The target is a CARDB domain-containing protein from Enterobacteriaceae.

Target sequence: MDAVIQVVVDVNAAENELYGTMSVKNLGKVPVYVDVRYIPQGKYLSSDPLHVVCDGKNIRFSGSRYNLGRGEYYKIEPGESEVSGNVELARNYLIPPGNHNCNFYMNVWATTDPVVINDDRAADFFETRSNVFNLEVNNSHYEKVYNENH

Starting minibinder: MEEFYEVYKEALENVKETGEIDEEFVRRALKEKGIDVKGLPIGTFRSFMVVLSFALEALLRNGDFDIDAIVKELRENVEEIERNAAARAARR

Predicted complex (target, then binder):
Amino acid sequence: MDAVIQVVVDVNAAENELYGTMSVKNLGKVPVYVDVRYIPQGKYLSSDPLHVVCDGKNIRFSGSRYNLGRGEYYKIEPGESEVSGNVELARNYLIPPGNHNCNFYMNVWATTDPVVINDDRAADFFETRSNVFNLEVNNSHYEKVYNENH
Amino acid sequence: MEEFYEVYKEALENVKETGEIDEEFVRRALKEKGIDVKGLPIGTFRSFMVVLSFALEALLRNGDFDIDAIVKELRENVEEIERNAAARAARR
């Protein structure tokens, strides 16, 4: 049975904040399972889900990553979606001072194998790429965070 | 939920004493309070650990952190998680 998802990344800059939302919609005919690390429900990242490229240069993830013993997965039924909270990005993707043109996207590995709920070894993983979201970021408001982590 | 935040304060005190995050300490403390991690909204325990890591970062950078400020941060994050859980339920 073919499994198909749509992955969307949206990023917005506000005074003192850079935040993103991530969503996955199940366009297929069977349930799919997606790790919660791709779709944070609160304000903070706990892993490195995004590819962030500013002015052609890769921006590395900075911060703590947690591998909890048993994984947490959304079960997304056909026709349904999961949507993240408004996730703060600037703490973890340290964009240099000044004005930069940045692209944000992610590659989501999902599975149709329900054994992931029990933290068992799963099969049938498939990769889906999101849109590429382009944003001009002026990092005058993030300078302290950048300098403290460089 | 107040028992959850009591455990969090204990975890923060442990971070100050040891200089590290002890996930097993946290899980044990929650179990002793009768809190089932699997019964929490999806992402709540992960949020607990992420916000705990902010405390450790502050400890390493500044030599200290404000427990009440960190607990407030966690409460706000959990409230966002709960709002998102309610929104998911309403869509179904």
């Amino acid at each position: 049975m073919d499994a198909v998802i749509q992955v969307v990344v949206d990023v917005n800059a506000a005074e003192n904040e850079l935040y993103g939302t991530m969503s996955v919609k199940n366009l297929g005919k069977v349930p799919v399972y997606v790790d919660v690390r791709y779709i944070p429900q609160g304000k903070y990242l706990s892993s490195d889900p995004l590819h962030v490229v500013c002015d052609g240069k890769n921006i590395r993830f900075s911060g703590s990553r947690y591998n909890l013993g048993r994984g947490e997965y959304y079960k997304i039924e056909p026709g349904e979606s999961e949507v993240s909270g408004n996730v703060e990005l600037a703490r973890n993707y340290l964009i240099p001072p000044g004005n930069h043109n940045c692209n944000f996207y992610m590659n989501v590995w999902a599975t149709t194998d329900p054994v992931v709920i029990n933290d068992d070894r799963a099969a049938d993983f498939f990769e889906t790429r999101s849109n590429v979201f382009n944003l001009e970021v002026n990092n005058s408001h993030y300078e302290k965070v950048y300098n403290e982590n460089h | 939920m107040e028992e959850f935040y009591e455990v969090y304060k204990e975890a923060l005190e442990n971070v100050k004493e040891t200089g590290e995050i002890d996930e097993e300490f946290v899980r044990r403390a929650l179990k002793e309070k009768g809190i089932d991690v699997k019964g929490l909204p999806i992402g709540t325990f992960r949020s607990f650990m992420v916000v705990l890591s902010f405390a450790l970062e502050a400890l390493l950078r500044n030599g200290d952190f404000d427990i009440d400020a960190i607990v407030k941060e966690l409460r706000e994050n959990v409230e966002e998680i709960e709002r998102n859980a309610a929104a998911r339920a309403a869509r179904r």

All structures and binding effects here are computed, not measured, and would take experiments to confirm.

Our model suggests that I21T+I81V+R92Y hinders recognition of the target relative to the starting design, which serves as the reference until something beats it. On binder helix 4, I81 rests against target Q41 and G42, while the shorter valine reaches only Q41. At the binder's C-terminus, R92 only grazes target K75 and E82, whereas tyrosine lies against target E80 and hydrogen-bonds to the S81 backbone. Binder loop position 21 has no stable contact either way. The lost packing may outweigh the gains at the tail, but the substitutions are not tested separately.

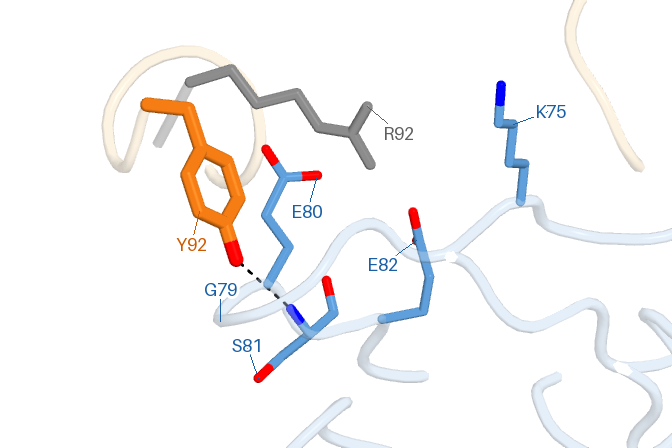
R92Y is shown with the old side chain in gray, the new one in orange, and target residues including K75, E80, S81 and E82 in blue. Dashes in these pictures mark polar contacts in a single prediction; the discussion ignores those that don't recur across predictions.

Set against the reference, the E80Y variant has inferior predicted binding. The glutamate on binder helix 4 touches target G42. Tyrosine keeps that contact, extends to target G85 and hydrogen-bonds to the N86 backbone. These added contacts do not explain the decline, and E80 stays in the reference.

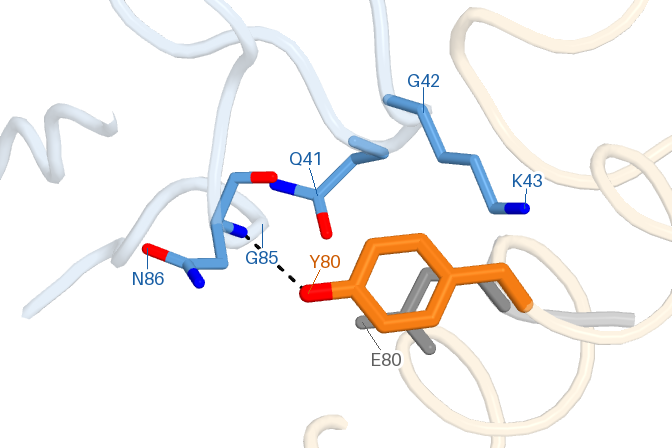
E80Y is shown with target Q41, G42, K43, G85 and N86.

For I42V+E80R+R88F, predicted binding deteriorates sharply. In the reference, binder loop residue I42 nestles among target V36, E72 and Y74. On helix 4, binder E80 touches target G42, and R88 hydrogen-bonds to target Q41 and forms a salt bridge with E82. Phenylalanine can make neither polar interaction, and valine offers less packing surface. The variant cannot be placed reliably on the target, so these causes remain guesses.

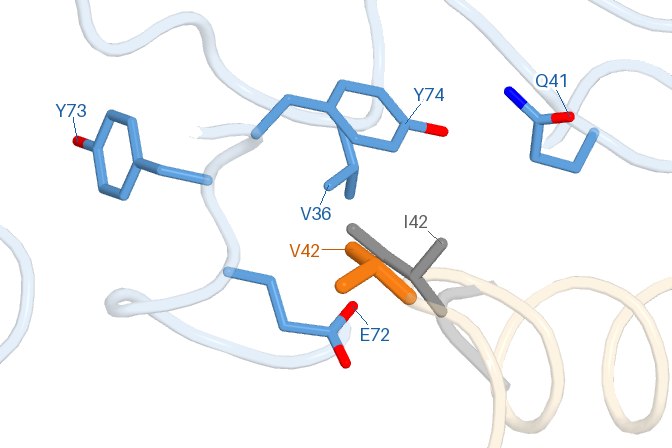
I42V is shown near target V36, E72 and Y74.

With I42L+L60E+N84R, binding is expected to be poorer. Binder L42 keeps the same partners as isoleucine, and position 60 on helix 3 has no lasting contact in either form. On helix 4, N84 hydrogen-bonds to the backbone of target Q41, while arginine bonds to target Q41 and the V83 and S84 backbones. Elsewhere, binder R46 gains a salt bridge to target E72 but loses its hydrogen bond to S46, and binder E76 loses its salt bridge to target K43. The new bonds may come at the expense of the surrounding fit.

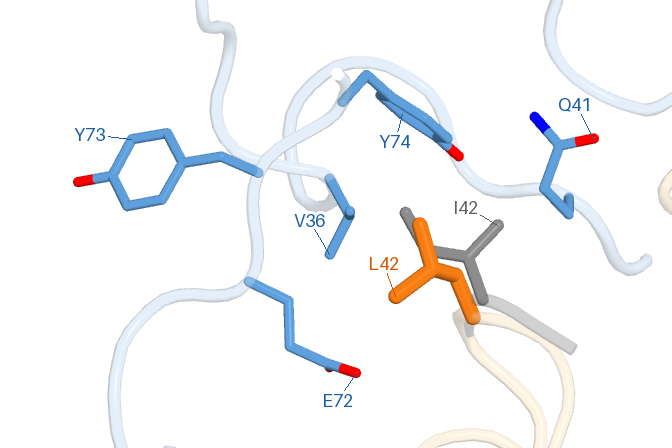
I42L is shown among target V36, Q41, E72 and Y74.

The model suggests that R46Q+V50K+F54N, all on binder helix 3, weakens recognition. Glutamine removes a positive charge next to target R37, but gives up the arginine's hydrogen bonds to target S46 and the Y66 backbone. Binder K50 stays against target S46 and adds a bond to the S64 backbone. Binder F54 lies against target Y44 and R91, whereas asparagine only brushes S64. Losing that aromatic packing is a plausible cost, though it is not isolated here.

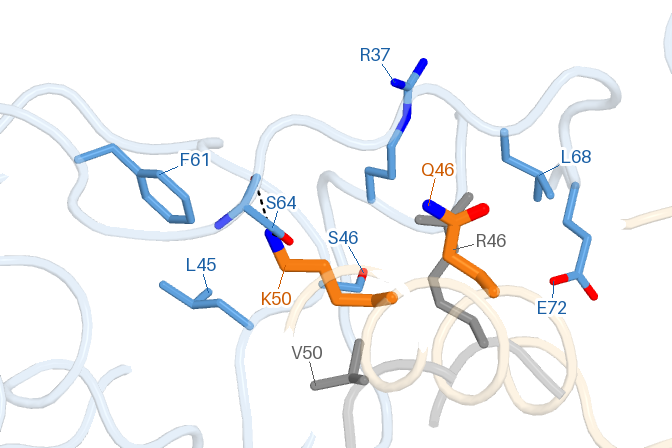
R46Q and V50K are shown with target residues including R37, S46, S64 and E72.

Compared with the reference, R61N+R91H+R92Y is computed to bind far less well, and no dependable complex emerges. The original binder arginines only skim the target: R61 on helix 3 near target E148, and R91 and R92 at the C-terminal end near target E82. Removing positive charge near acidic residues could matter, but such faint contacts do not account for so large a drop.

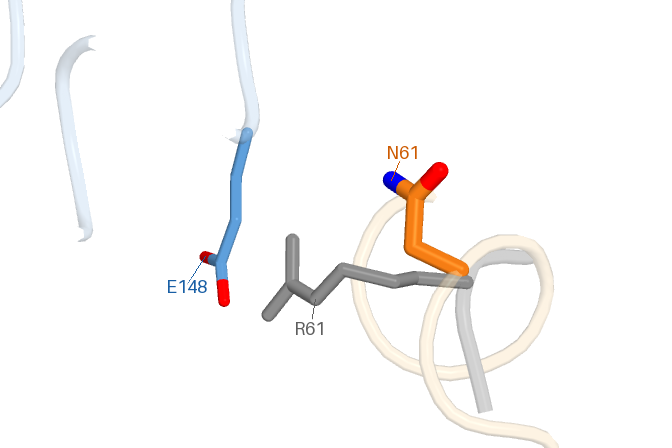
R61N is shown near target E148, with the variant laid onto the reference's pose.

For N77H+E80D+I81T, modelled binding falls steeply, leaving the binder's placement uncertain. All three sit on the stretch of helix 4 that follows the target's Q41 to Y44 loop. In the reference, binder N77 hydrogen-bonds to the target K43 backbone, while binder E80 and I81 cover target G42. A bulkier ring, a shorter acid and a smaller, more polar side chain may together spoil that close fit.

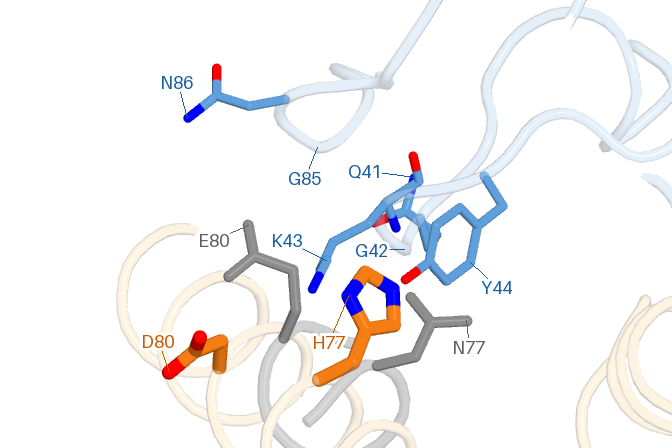
N77H and E80D are shown beside target Q41, G42, K43 and Y44.

If R46D is made, binding is expected to be comparable to the reference. Arginine on helix 3 hydrogen-bonds to target S46 and the Y66 backbone, but sits near the positive target R37. Aspartate still touches target S46, but sits near the negative E72, and the salt bridge from binder E76 to target K43 disappears. One charge conflict seems to replace another, so the starting design remains the reference.

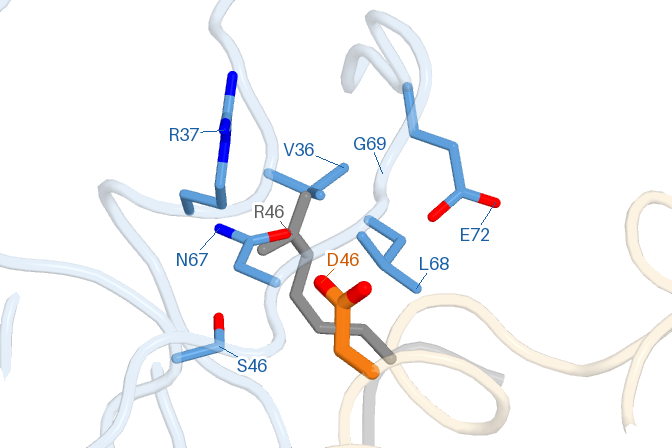
R46D is shown with target residues including R37, S46 and E72.

Our model suggests that I42V+F54E+N84R severely hinders recognition. No trustworthy bound arrangement is found, so only the old contacts offer clues. The design trims binder I42 where it meets target V36 and Y74, puts an acid in place of the ring lying against target Y44 and R91, and replaces the asparagine bonded to the target Q41 backbone. Disturbing several patches at once may be more than the interface tolerates.

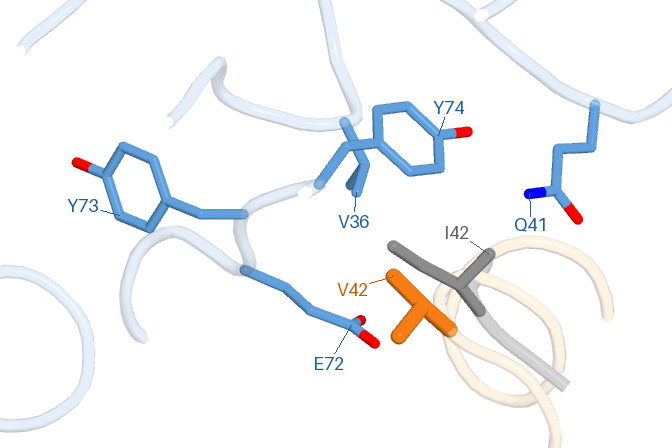
I42V is shown with target V36, Q41, E72, Y73 and Y74.

When R27M+V51H+E80Y is set against the reference, its predicted binding is superior. On helix 2, binder R27 grazes target L68, and methionine has no stable contact. On helix 3, H51 lies against target Y44 as valine did, while binder E73 lets go of that tyrosine. Binder Y80 goes beyond the glutamate's contact with target G42 to cover K43 and G85 and bond to the N86 backbone. Since E80Y alone is unfavorable, its value appears to depend on one or both companions. This design becomes the reference.

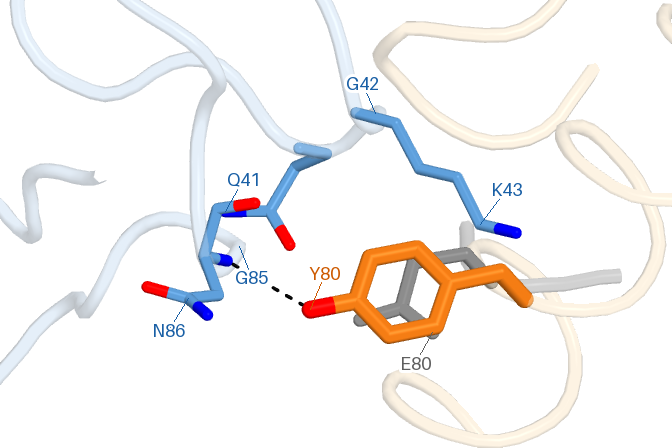
E80Y is shown alongside target G42, K43, G85 and N86.

For R46D on this new reference, predicted binding improves. Here the arginine already lacks its hydrogen bond to target S46 and still crowds the like-charged R37. Aspartate gives up the bond to the target Y66 backbone, but forms a salt bridge with R37 and a hydrogen bond to S46. Turning repulsion into attraction plausibly explains the gain, since that salt bridge does not form in the background where R46D is neutral. D46 is carried forward.

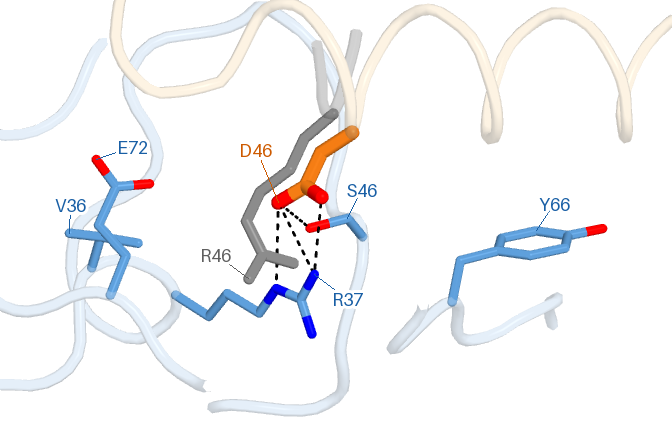
R46D is shown among target V36, R37, S46, Y66 and E72.

With E23W+Y80E+R92H, binding is expected to be much poorer. On binder helix 2, tryptophan extends the contact with target L68 to Y66. At the tail, histidine replaces salt bridges to target E80 and E82 with a hydrogen bond to target E80. Glutamate at binder position 80 hardly reaches target K43, G85 and N86, where tyrosine lay closely. The losses apparently outweigh anything the tryptophan adds.

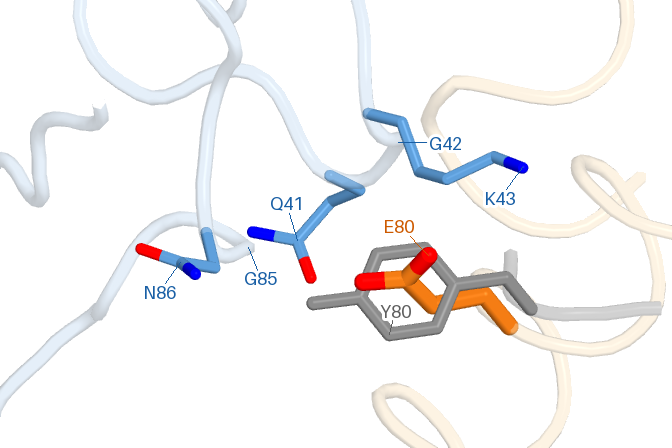
Y80E is shown with target Q41, G42, K43, G85 and N86.

The model suggests that S53V+Y80P+R92Y greatly impairs recognition, and it cannot settle on a bound structure. Valine changes the small helix 3 residue touching target Y66, and tyrosine at the tail cannot keep the salt bridges to target E80 and E82. Proline removes the ring covering target G42 and G85. Lacking a backbone NH, it may also distort binder helix 4.

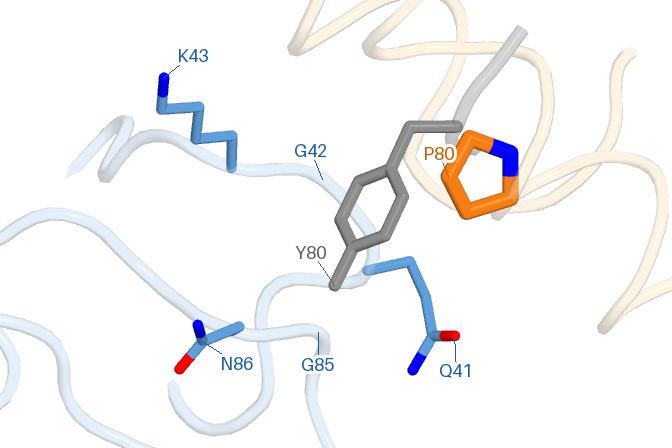
Y80P is shown near target G42, K43, G85 and N86.

Against the reference, I42W+H51F+Y80L has far inferior computed binding, with no reliable placement on the target. Tryptophan may be too large for the space binder I42 fills among target V36, Q41 and Y74. Phenylalanine removes the histidine's polar atoms beside target Y44, and leucine has no hydroxyl to offer the target N86 backbone. Any of these could contribute.

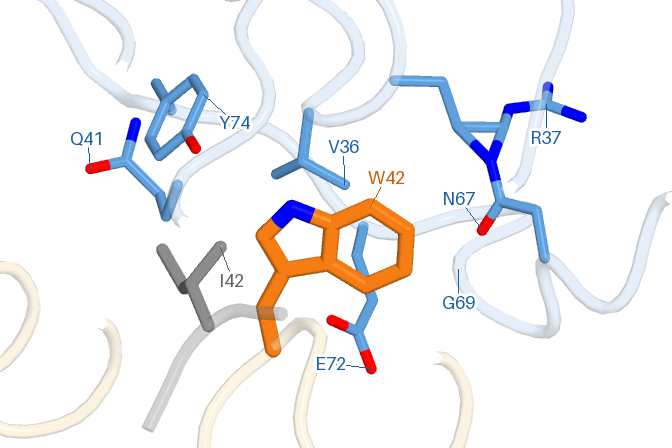
I42W is shown with target residues including V36, Q41, E72 and Y74.

For Y80E alone, predicted binding deteriorates sharply. The packing against target G42, K43 and G85 and the bond to the N86 backbone give way to a glancing contact with K43. Binder D46 also loses its salt bridge to target R37, and binder E23 and M49 come away from target L68. This isolates the tyrosine as important in the present background. Glycines leave backbone exposed for a flat ring to lie on, and here that contact may also steady distant parts of the interface.

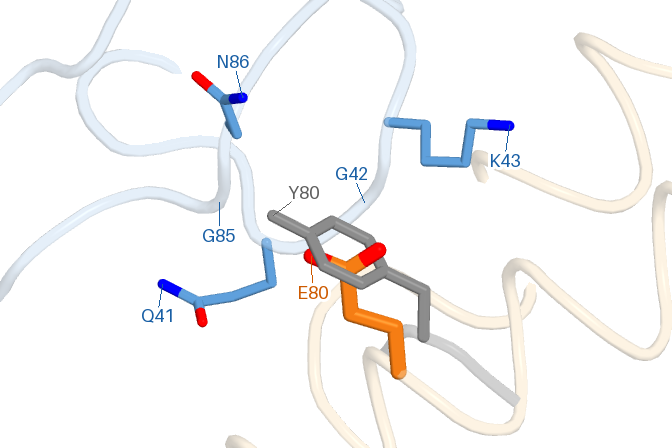
Y80E is shown beside target G42, K43, G85 and N86.

If I70Q+N77D+R92K is introduced, binding is expected to be better. Position 70 on binder helix 4 has no stable target contact before or after. Binder D77, like asparagine, rests against target K43 and bonds to its backbone, while K92 gives up the salt bridges to target E80 and E82. A negative charge near target K43 could help, but the contacts do not really explain the gain. All three substitutions enter the reference.

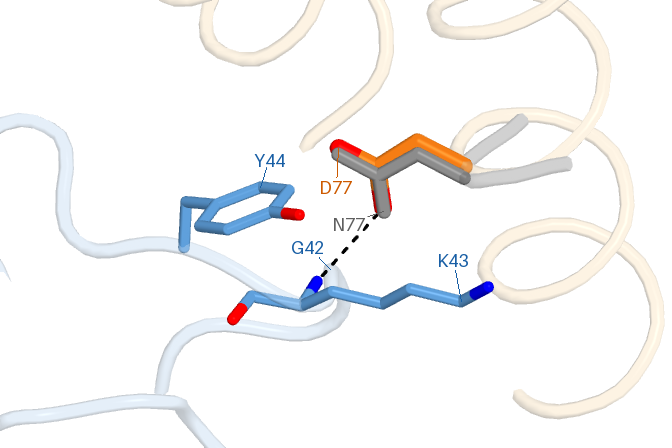
N77D is shown with target G42, K43 and Y44.

Our model suggests that A58S+D77N+Y80E strongly hinders recognition. Position 58 on binder helix 3 makes no lasting contact either way, and N77 keeps the aspartate's contacts with target K43. Binder E80 only skims that lysine, and binder N84 loses its bond to the target Q41 backbone. Given the result for Y80E alone, the missing tyrosine is the likeliest cause.

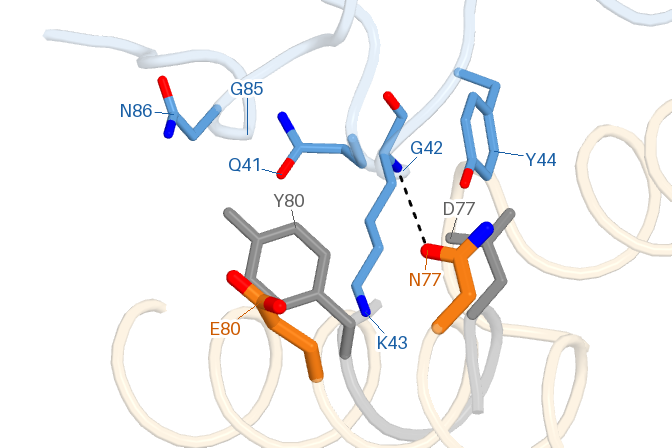
D77N and Y80E are shown with target G42, K43, Y44, G85 and N86.

Set against the reference, A55G+D77N+Y80E is predicted to bind far more weakly. Neither residue at binder position 55 engages the target steadily, though glycine could loosen helix 3. Binder N77 again holds the target K43 backbone, and glutamate again fails to cover target G42 and G85. A new contact between binder R61 and target E148 apparently does not compensate, and the reference stands.

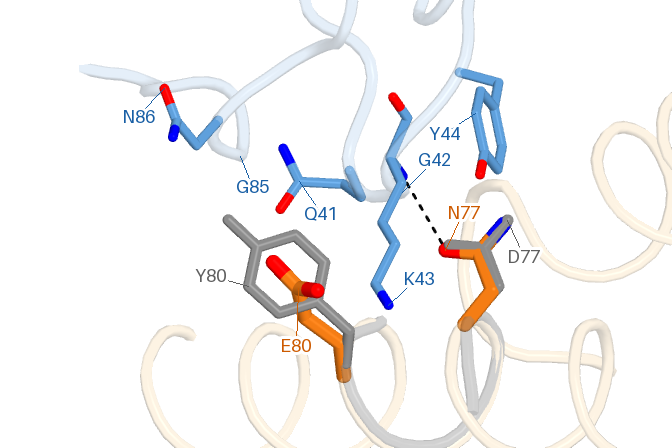
Y80E and D77N are shown near target Q41, G42, K43, G85 and N86.

The best design overall is R27M+R46D+V51H+I70Q+N77D+E80Y+R92K. It is predicted to bind far better than the starting design, and its interface is modelled with confidence.

Final sequence: MEEFYEVYKEALENVKETGEIDEEFVMRALKEKGIDVKGLPIGTFDSFMVHLSFALEALLRNGDFDIDAQVKELREDVEYIERNAAARAARK

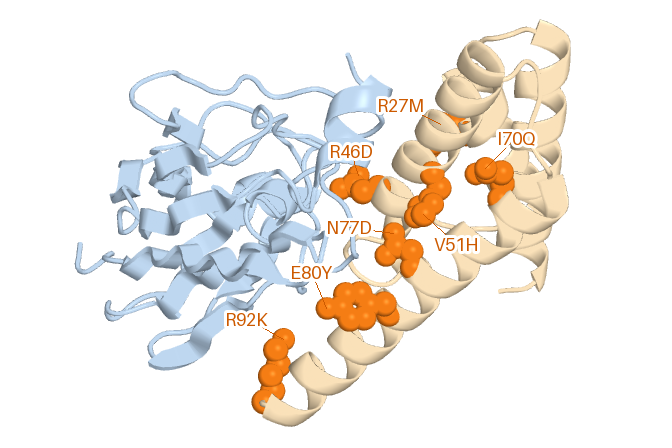
The whole final complex is shown with the target in pale blue, the binder in pale orange, and side chains that differ from the start as orange spheres.

The predictions favor a binder whose helix 4 fits closely along the target's Q41 to K43 backbone. Tyrosine at binder position 80 covers target G42, K43 and G85 and bonds to N86, although it is favored only in designs that also carry M27 and H51. Around it, short polar side chains at binder positions 77 and 84 bond to the target backbone, I81 covers target G42, and R88 pairs with target E82.

On helix 3, the favored design has aspartate at position 46, bonded to target S46 and avoiding a positive charge beside R37, although the salt bridge to R37 is not a steady feature of the final model. The rings of binder H51 and F54 meet target Y44, and binder E57 pairs with target R91. Hydrophobic residues complete the interface, with binder I42 against target V36 and Y74, and binder M49 against target Y66 and L68.

The predictions argue most clearly against returning binder Y80 to glutamate once the interface has formed around it. Designs that replace binder I42, F54 or I81, or put proline in helix 4, also fare worse, though always with other substitutions present. Extra contacts alone do not guarantee better predicted binding, and a substitution that does nothing in one background can be worth trying in another.